A tyrosine sits amid the helical face that this nanobody is designed to cover, with a glutamine and several charged residues nearby. It belongs to the target, a phage-related protein from bacteria.

Target sequence: MKPLRFLGDSLTRLREFDTDTKQDAGYQLDKVQHGEQPDDFKPMPSIGKGVEEIRIWDESGTYRVIYTARLADAVYVLHAFQKKTQATAKRDIDLAKARFAELMRSK

Starting nanobody: EVQLVESGGGLVQPGGSLTLSCAASGFTNFPDLLAWYRQAPGKKRELVAYIFRHQDGPYMKSVKGRFTISRDNAKNSVYLQMNSLRAEDTAVYYCAAFHTGDWSWYWGQGTLVTVSS

The two are predicted to dock like this:
């Protein structure tokens, strides 16, 4: 089982999700820590090789958790957000990309 | 104060069965995500099974088809039915509950299961 590492404010953003979405995100991430796949995910090659996005649907909207399990030491959470518009998604993707680049430089 | 208390461990012969129980207290709402973990001597703690709301699984490969996780929300309890036990199932079994308020797992004290002829 790999531990979780939360980059930047990603844990703060996860804790801002509504209660049902936090429970679901906790479940999906814990599965990834044990080598399982999330129920609904998408590869994110634009951010980096081995980066994936967990997708959580809720009546309040769609929530995303961008992570990588590519590294042997941990599952790294790069960003978490609610997708409201395409423009918002671009800003969030760019943040995850910057955090991934920094992570790879530190290794 | 959150507490998880396991019970039902003991000595059993190979091929036997045990039911583990875990009673939770101190949660405002009984968590959606519950699990059983186990730790054999000198080994890492490993996931046995999840239950998320009403959906059990995934299960650890070596226990799939032999173990069943279940919950009783009225009793704030989670269970592990263990059938066709093998020596490799010998471990301390831990009940665990995920608390979203502090984004962490809470653990019971563990209950020992020994499978031996």

All structures and binding outcomes here are computed, not measured. Residues are numbered sequentially along each chain, not by an antibody scheme, and each change is made to the binder, on the best design so far.

Round 1. What is the expected effect on affinity of p.Asp102Ala, in CDR3?

Result: A large predicted increase, and the change is kept. Aspartate and alanine both only graze target Arg15, so the contacts do not explain the gain.

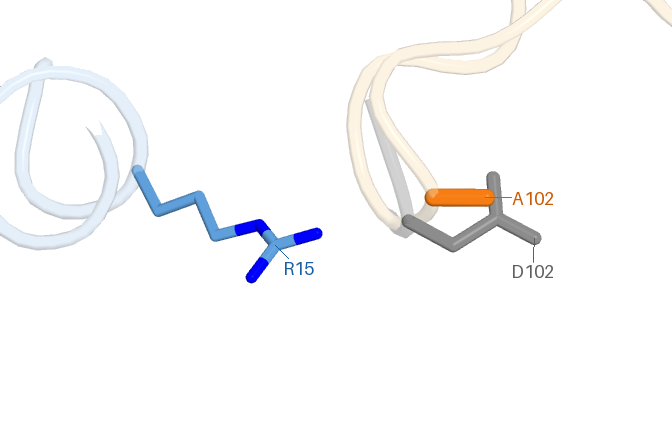
Close-up of p.Asp102Ala, with the old side chain in gray, the new one in orange and target Arg15 in blue. Here and below, any dashes link polar atoms that lie close in one sampled model; the description keeps to bonds found in a majority of the models.

Round 2. Is p.Asp32Tyr, in CDR1, bad news for binding?

Result: Yes, predicted binding suffers badly, so Asp32 stays. The aspartate rests against target Gln23, near the like charge of target Asp20. Tyrosine touches both and hydrogen-bonds to Asp20, but binder Arg53 loses its hydrogen bond to that residue's backbone. The bulky ring may disturb more than the relief of repulsion can repay.

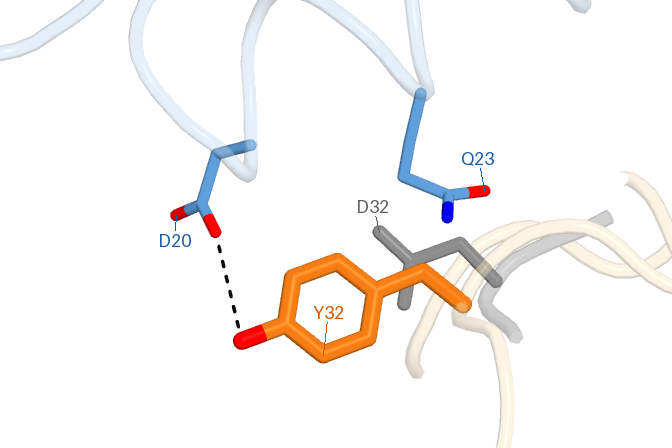
The p.Asp32Tyr change beside target Asp20 and Gln23.

Round 3. Should p.Trp103Tyr, in CDR3, bind worse than the best design so far?

Result: Yes, it is predicted to bind far worse and is dropped. Tryptophan nestles among target Phe6, Leu11, Leu14, Lys22, Ala25 and Gly26, a mostly nonpolar pocket. The tyrosine variant cannot be placed reliably, so it is only a guess that the smaller, more polar ring fills this space poorly.

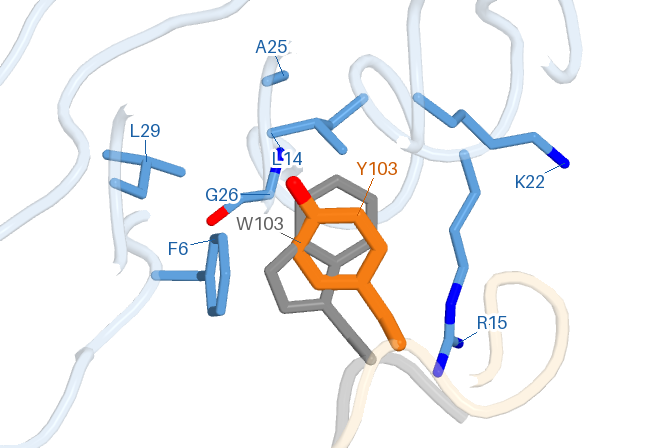
The p.Trp103Tyr change with target residues including Phe6, Leu14, Lys22 and Leu29.

Round 4. If p.Phe52Arg, in CDR2, were built, would it beat the best design so far?

Result: Probably not; it is expected to fall far short, and Phe52 remains. Phenylalanine lies across target Gln23, Asp24 and Tyr27. Arginine keeps Tyr27 and forms a salt bridge with Asp24, but leaves Gln23. Although some contacts appear elsewhere, binder Tyr50 loses hydrogen bonds to target His34 and the target Asp30 backbone. A flat ring seems to suit this helix better than a flexible, charged chain.

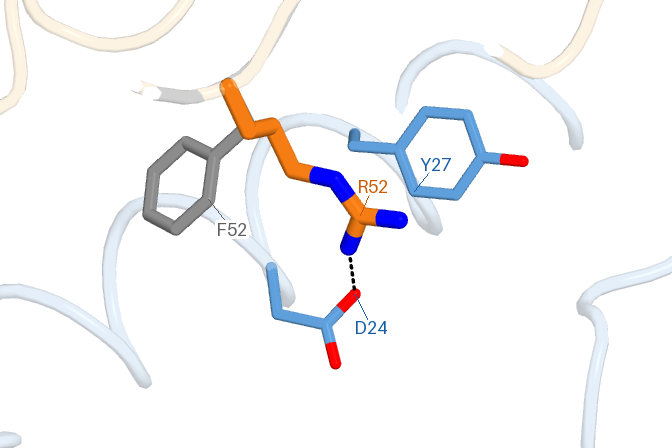
The p.Phe52Arg change near target Asp24 and Tyr27, with the old binder laid onto the new pose.

Round 5. Does p.Trp103Asp improve binding?

Result: No, it is a large predicted regression and is discarded. The binder adopts a different pose, in which Asp103 forms salt bridges with target Arg55, Arg64 and Lys83 in place of the tryptophan's pocket contacts. A short, charged side chain probably cannot anchor the loop among nonpolar residues.

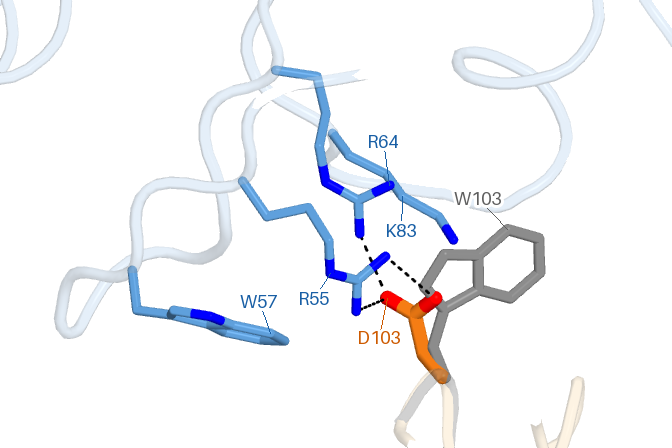
The p.Trp103Asp change with target Arg55, Trp57, Arg64 and Lys83, the old binder overlaid on the new pose.

Round 6. What change in affinity is expected from p.Pro31Phe, in CDR1?

Result: None to speak of in the prediction, so Pro31 stays. Neither residue makes lasting contact with the target, and the added ring apparently finds nothing to rest on.

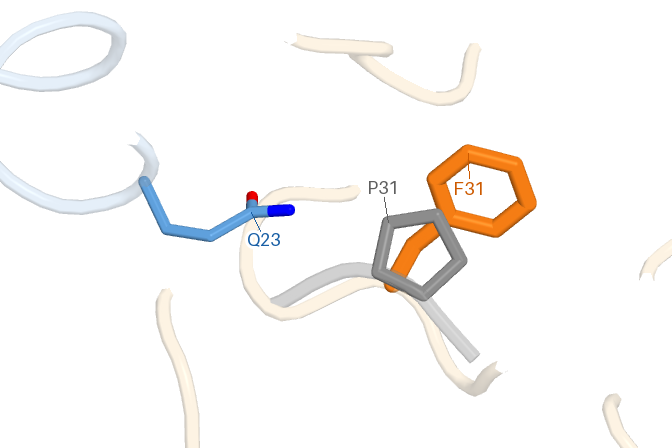
The p.Pro31Phe change shown with target Gln23.

Round 7. Is p.Pro31Asn bad news for binding?

Result: No, good news: predicted binding rises, and the change is carried forward. Asparagine only brushes target Gln23, but the backbone of binder Leu33 now hydrogen-bonds to that glutamine. Binder Tyr37 also gains a hydrogen bond to target Asp30, and binder Pro58 meets target Tyr27. Since phenylalanine did not help, the benefit likely comes from a small polar residue and not merely from losing proline.

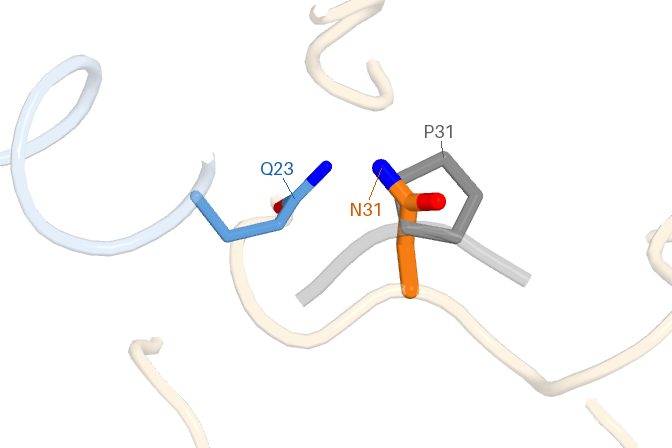
The p.Pro31Asn change beside target Gln23.

Round 8. Should p.Gly101Thr, in CDR3, bind worse than the best design so far?

Result: No, it is modelled as about the same, and Gly101 is retained. Both residues hydrogen-bond to target Arg15 through the backbone, which may be why the side chain matters little. Binder Trp103 picks up target Leu29 without evident benefit.

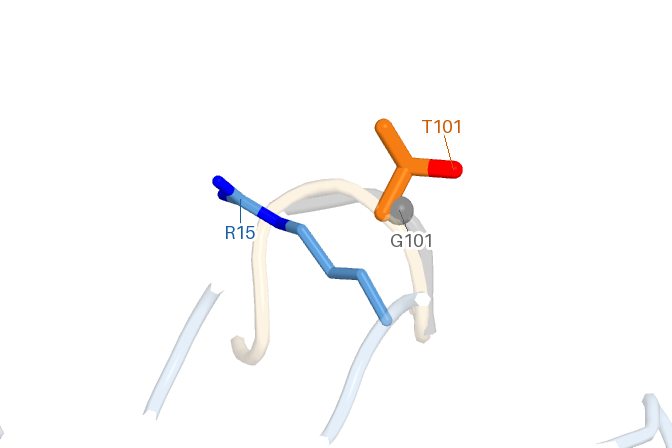
The p.Gly101Thr change beside target Arg15.

Round 9. If p.Thr100Asp, in CDR3, were built, would it beat the best design so far?

Result: Most likely, yes; it is predicted to bind better and is kept. Threonine simply leans on target Lys22 and Gln23. Aspartate stays against the lysine, adds a salt bridge to it and hydrogen-bonds to the glutamine, so a carboxylate appears to suit this polar pair. Binder Phe98 also reaches target Gln23, while binder Tyr37 loses its bond to target Asp30.

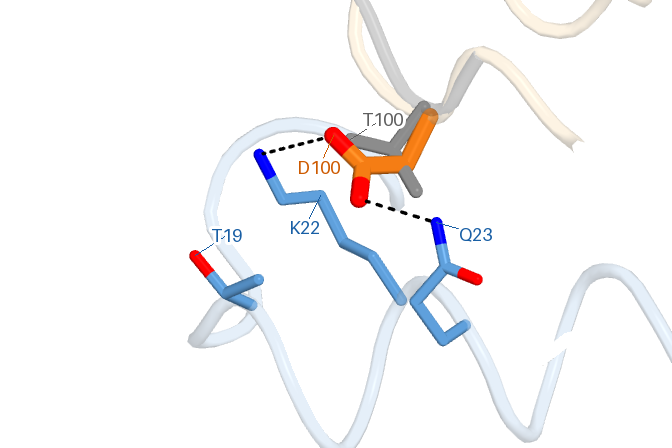
The p.Thr100Asp change with target Thr19, Lys22 and Gln23.

Round 10. Is p.Asn31His an improvement in binding?

Result: No, it is a predicted regression, so Asn31 stays. In the best design so far, the asparagine now hydrogen-bonds to target Gln23, whereas histidine scarcely touches it. The larger ring may not line up for that bond. A new backbone bond from binder Asp32 to target Gln23, and contact between binder Tyr37 and target His34, do not compensate.

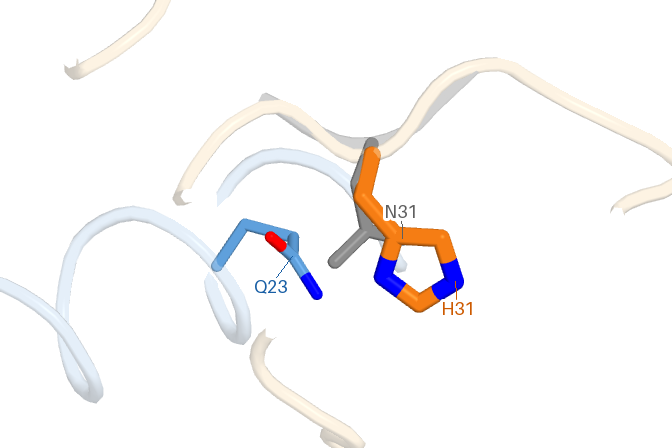
The p.Asn31His change beside target Gln23.

Round 11. With binder Asn31 and Asp100 in place, what is the expected effect of p.Phe52Arg on affinity?

Result: A large predicted decrease, and the change is again rejected. This time arginine touches both target Gln23 and Tyr27 while forming its salt bridge with target Asp24. Contacts in CDR1 rearrange, with binder Asn31 bonding to target Gln23 through its backbone instead of its side chain. In both settings, the salt bridge seems a poor trade for the aromatic ring.

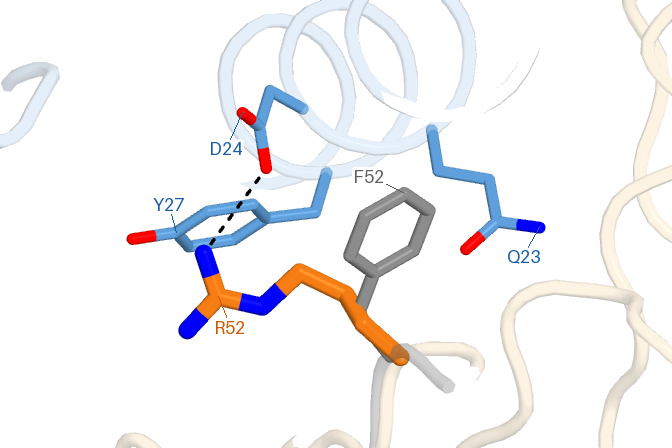
The p.Phe52Arg change with target Gln23, Asp24 and Tyr27, the old binder overlaid on the new pose.

Round 12. Is p.Asp100Phe bad news for binding?

Result: Yes, modelled binding drops steeply, and Asp100 stays. Phenylalanine touches target Lys22 and Gln23 but can form neither the salt bridge nor the hydrogen bond. Binder Asn31 and Leu33 lose their bonds to that glutamine too, suggesting that the ring disrupts the surrounding polar network.

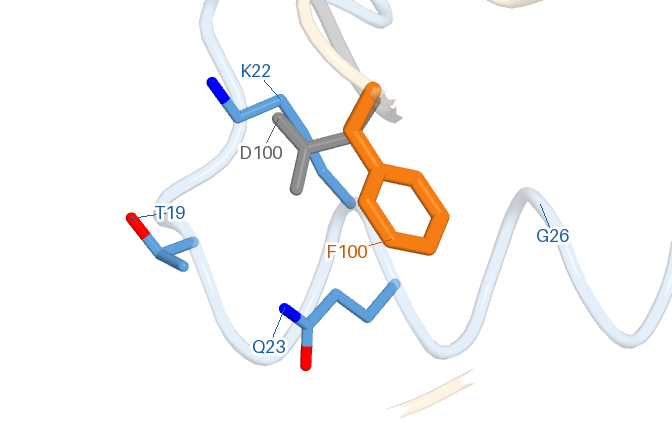
The p.Asp100Phe change with target Thr19, Lys22, Gln23 and Gly26.

Round 13. Should p.Trp103Asp, made on the present sequence, bind worse than the best design so far?

Result: Yes, far worse by prediction, so it is set aside. The pose again differs, with aspartate pairing with target Arg55, Arg64 and Lys83. These salt bridges apparently cannot replace a filled pocket.

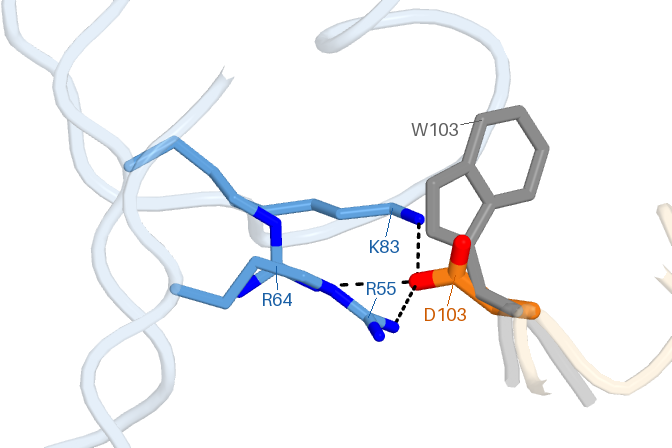
The p.Trp103Asp change with target Arg55, Arg64 and Lys83, the old binder laid onto the new pose.

Round 14. If p.Gln55Met, in CDR2, were built, would it beat the best design so far?

Result: Probably not; they are predicted to be even, and Gln55 remains. Glutamine only skims target Tyr27 and Asp39, and methionine holds no consistent contact, so this position seems peripheral.

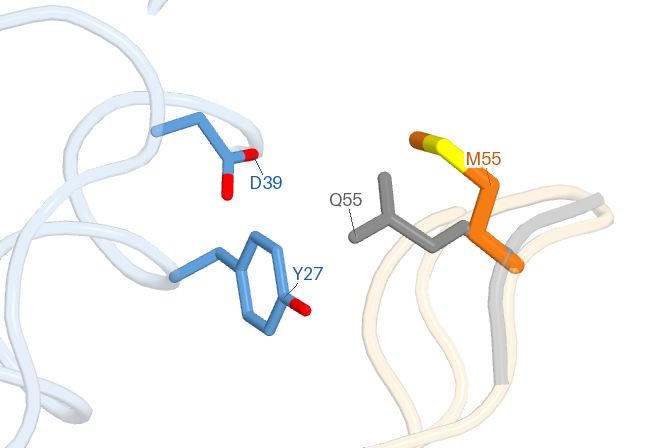
The p.Gln55Met change with target Tyr27 and Asp39.

Round 15. Does p.Asp100Glu improve binding?

Result: No; computed binding is neither better nor worse, and Asp100 is retained. Glutamate still lies against target Lys22 and hydrogen-bonds to target Gln23, though the salt bridge is gone. An acidic group that bonds to the glutamine may therefore matter more than a close ion pair.

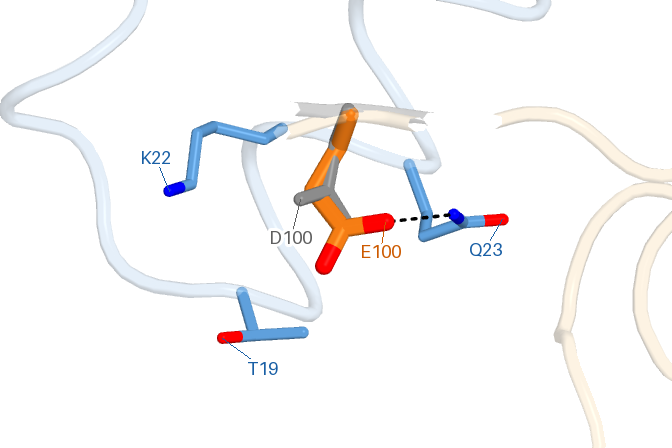
The p.Asp100Glu change with target Thr19, Lys22 and Gln23.

Round 16. What change in affinity is expected from p.Trp103Tyr on the present sequence?

Result: A predicted decrease, so Trp103 stays. Tyrosine here occupies the pocket, also reaches target Arg15 and Leu29, and hydrogen-bonds to the backbone of target Leu14. However, the pose shifts: binder Leu33 and Tyr37 gain contacts with target Gln23, while binder Asn31 and Asp32 lose theirs. Seating the smaller ring may pull the rest of the interface out of position.

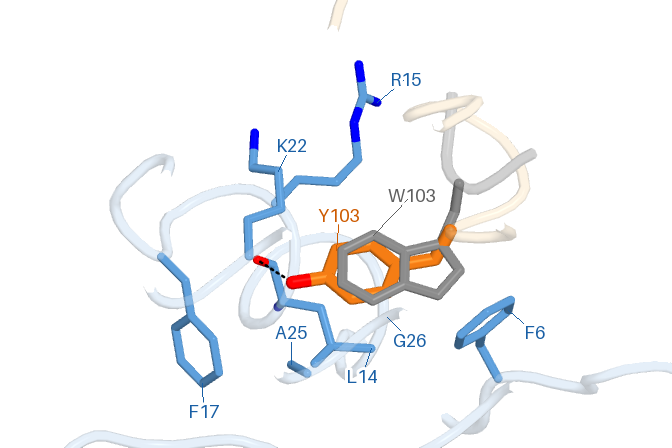
The p.Trp103Tyr change with target residues including Phe6, Leu14, Arg15 and Lys22.

The best design overall combines p.Pro31Asn, p.Thr100Asp and p.Asp102Ala. It is predicted to bind far better than the start, and its interface is modelled with confidence.

Final nanobody: EVQLVESGGGLVQPGGSLTLSCAASGFTNFNDLLAWYRQAPGKKRELVAYIFRHQDGPYMKSVKGRFTISRDNAKNSVYLQMNSLRAEDTAVYYCAAFHDGAWSWYWGQGTLVTVSS

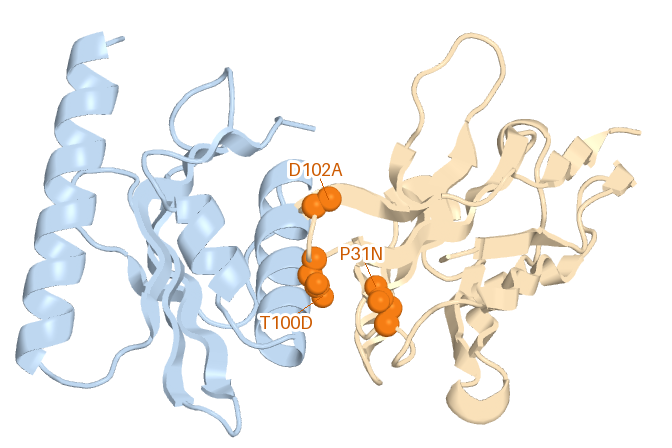
The whole final complex, with the target in pale blue, the binder in pale orange and the side chains that differ from the start as orange spheres.

Against this target, the predictions favor two aromatic anchors on the binder: Trp103 in the pocket by target Phe6, Leu11 and Leu14, and Phe52 against target Tyr27. Binder Tyr50 and Trp105 add hydrogen bonds to target Asp30, though neither is varied here.

Around target Lys22 and Gln23, they favor polar partners, with aspartate or glutamate at binder position 100 and asparagine at 31. Alanine is strongly preferred to aspartate at binder position 102, for reasons the contacts leave open, while positions 55 and 101 tolerate the changes tried.

The predictions argue against aromatic rings in place of binder Asp32 or Asp100, against a smaller residue at 103, and against trading either aromatic anchor for a charged side chain, even one that gains a salt bridge.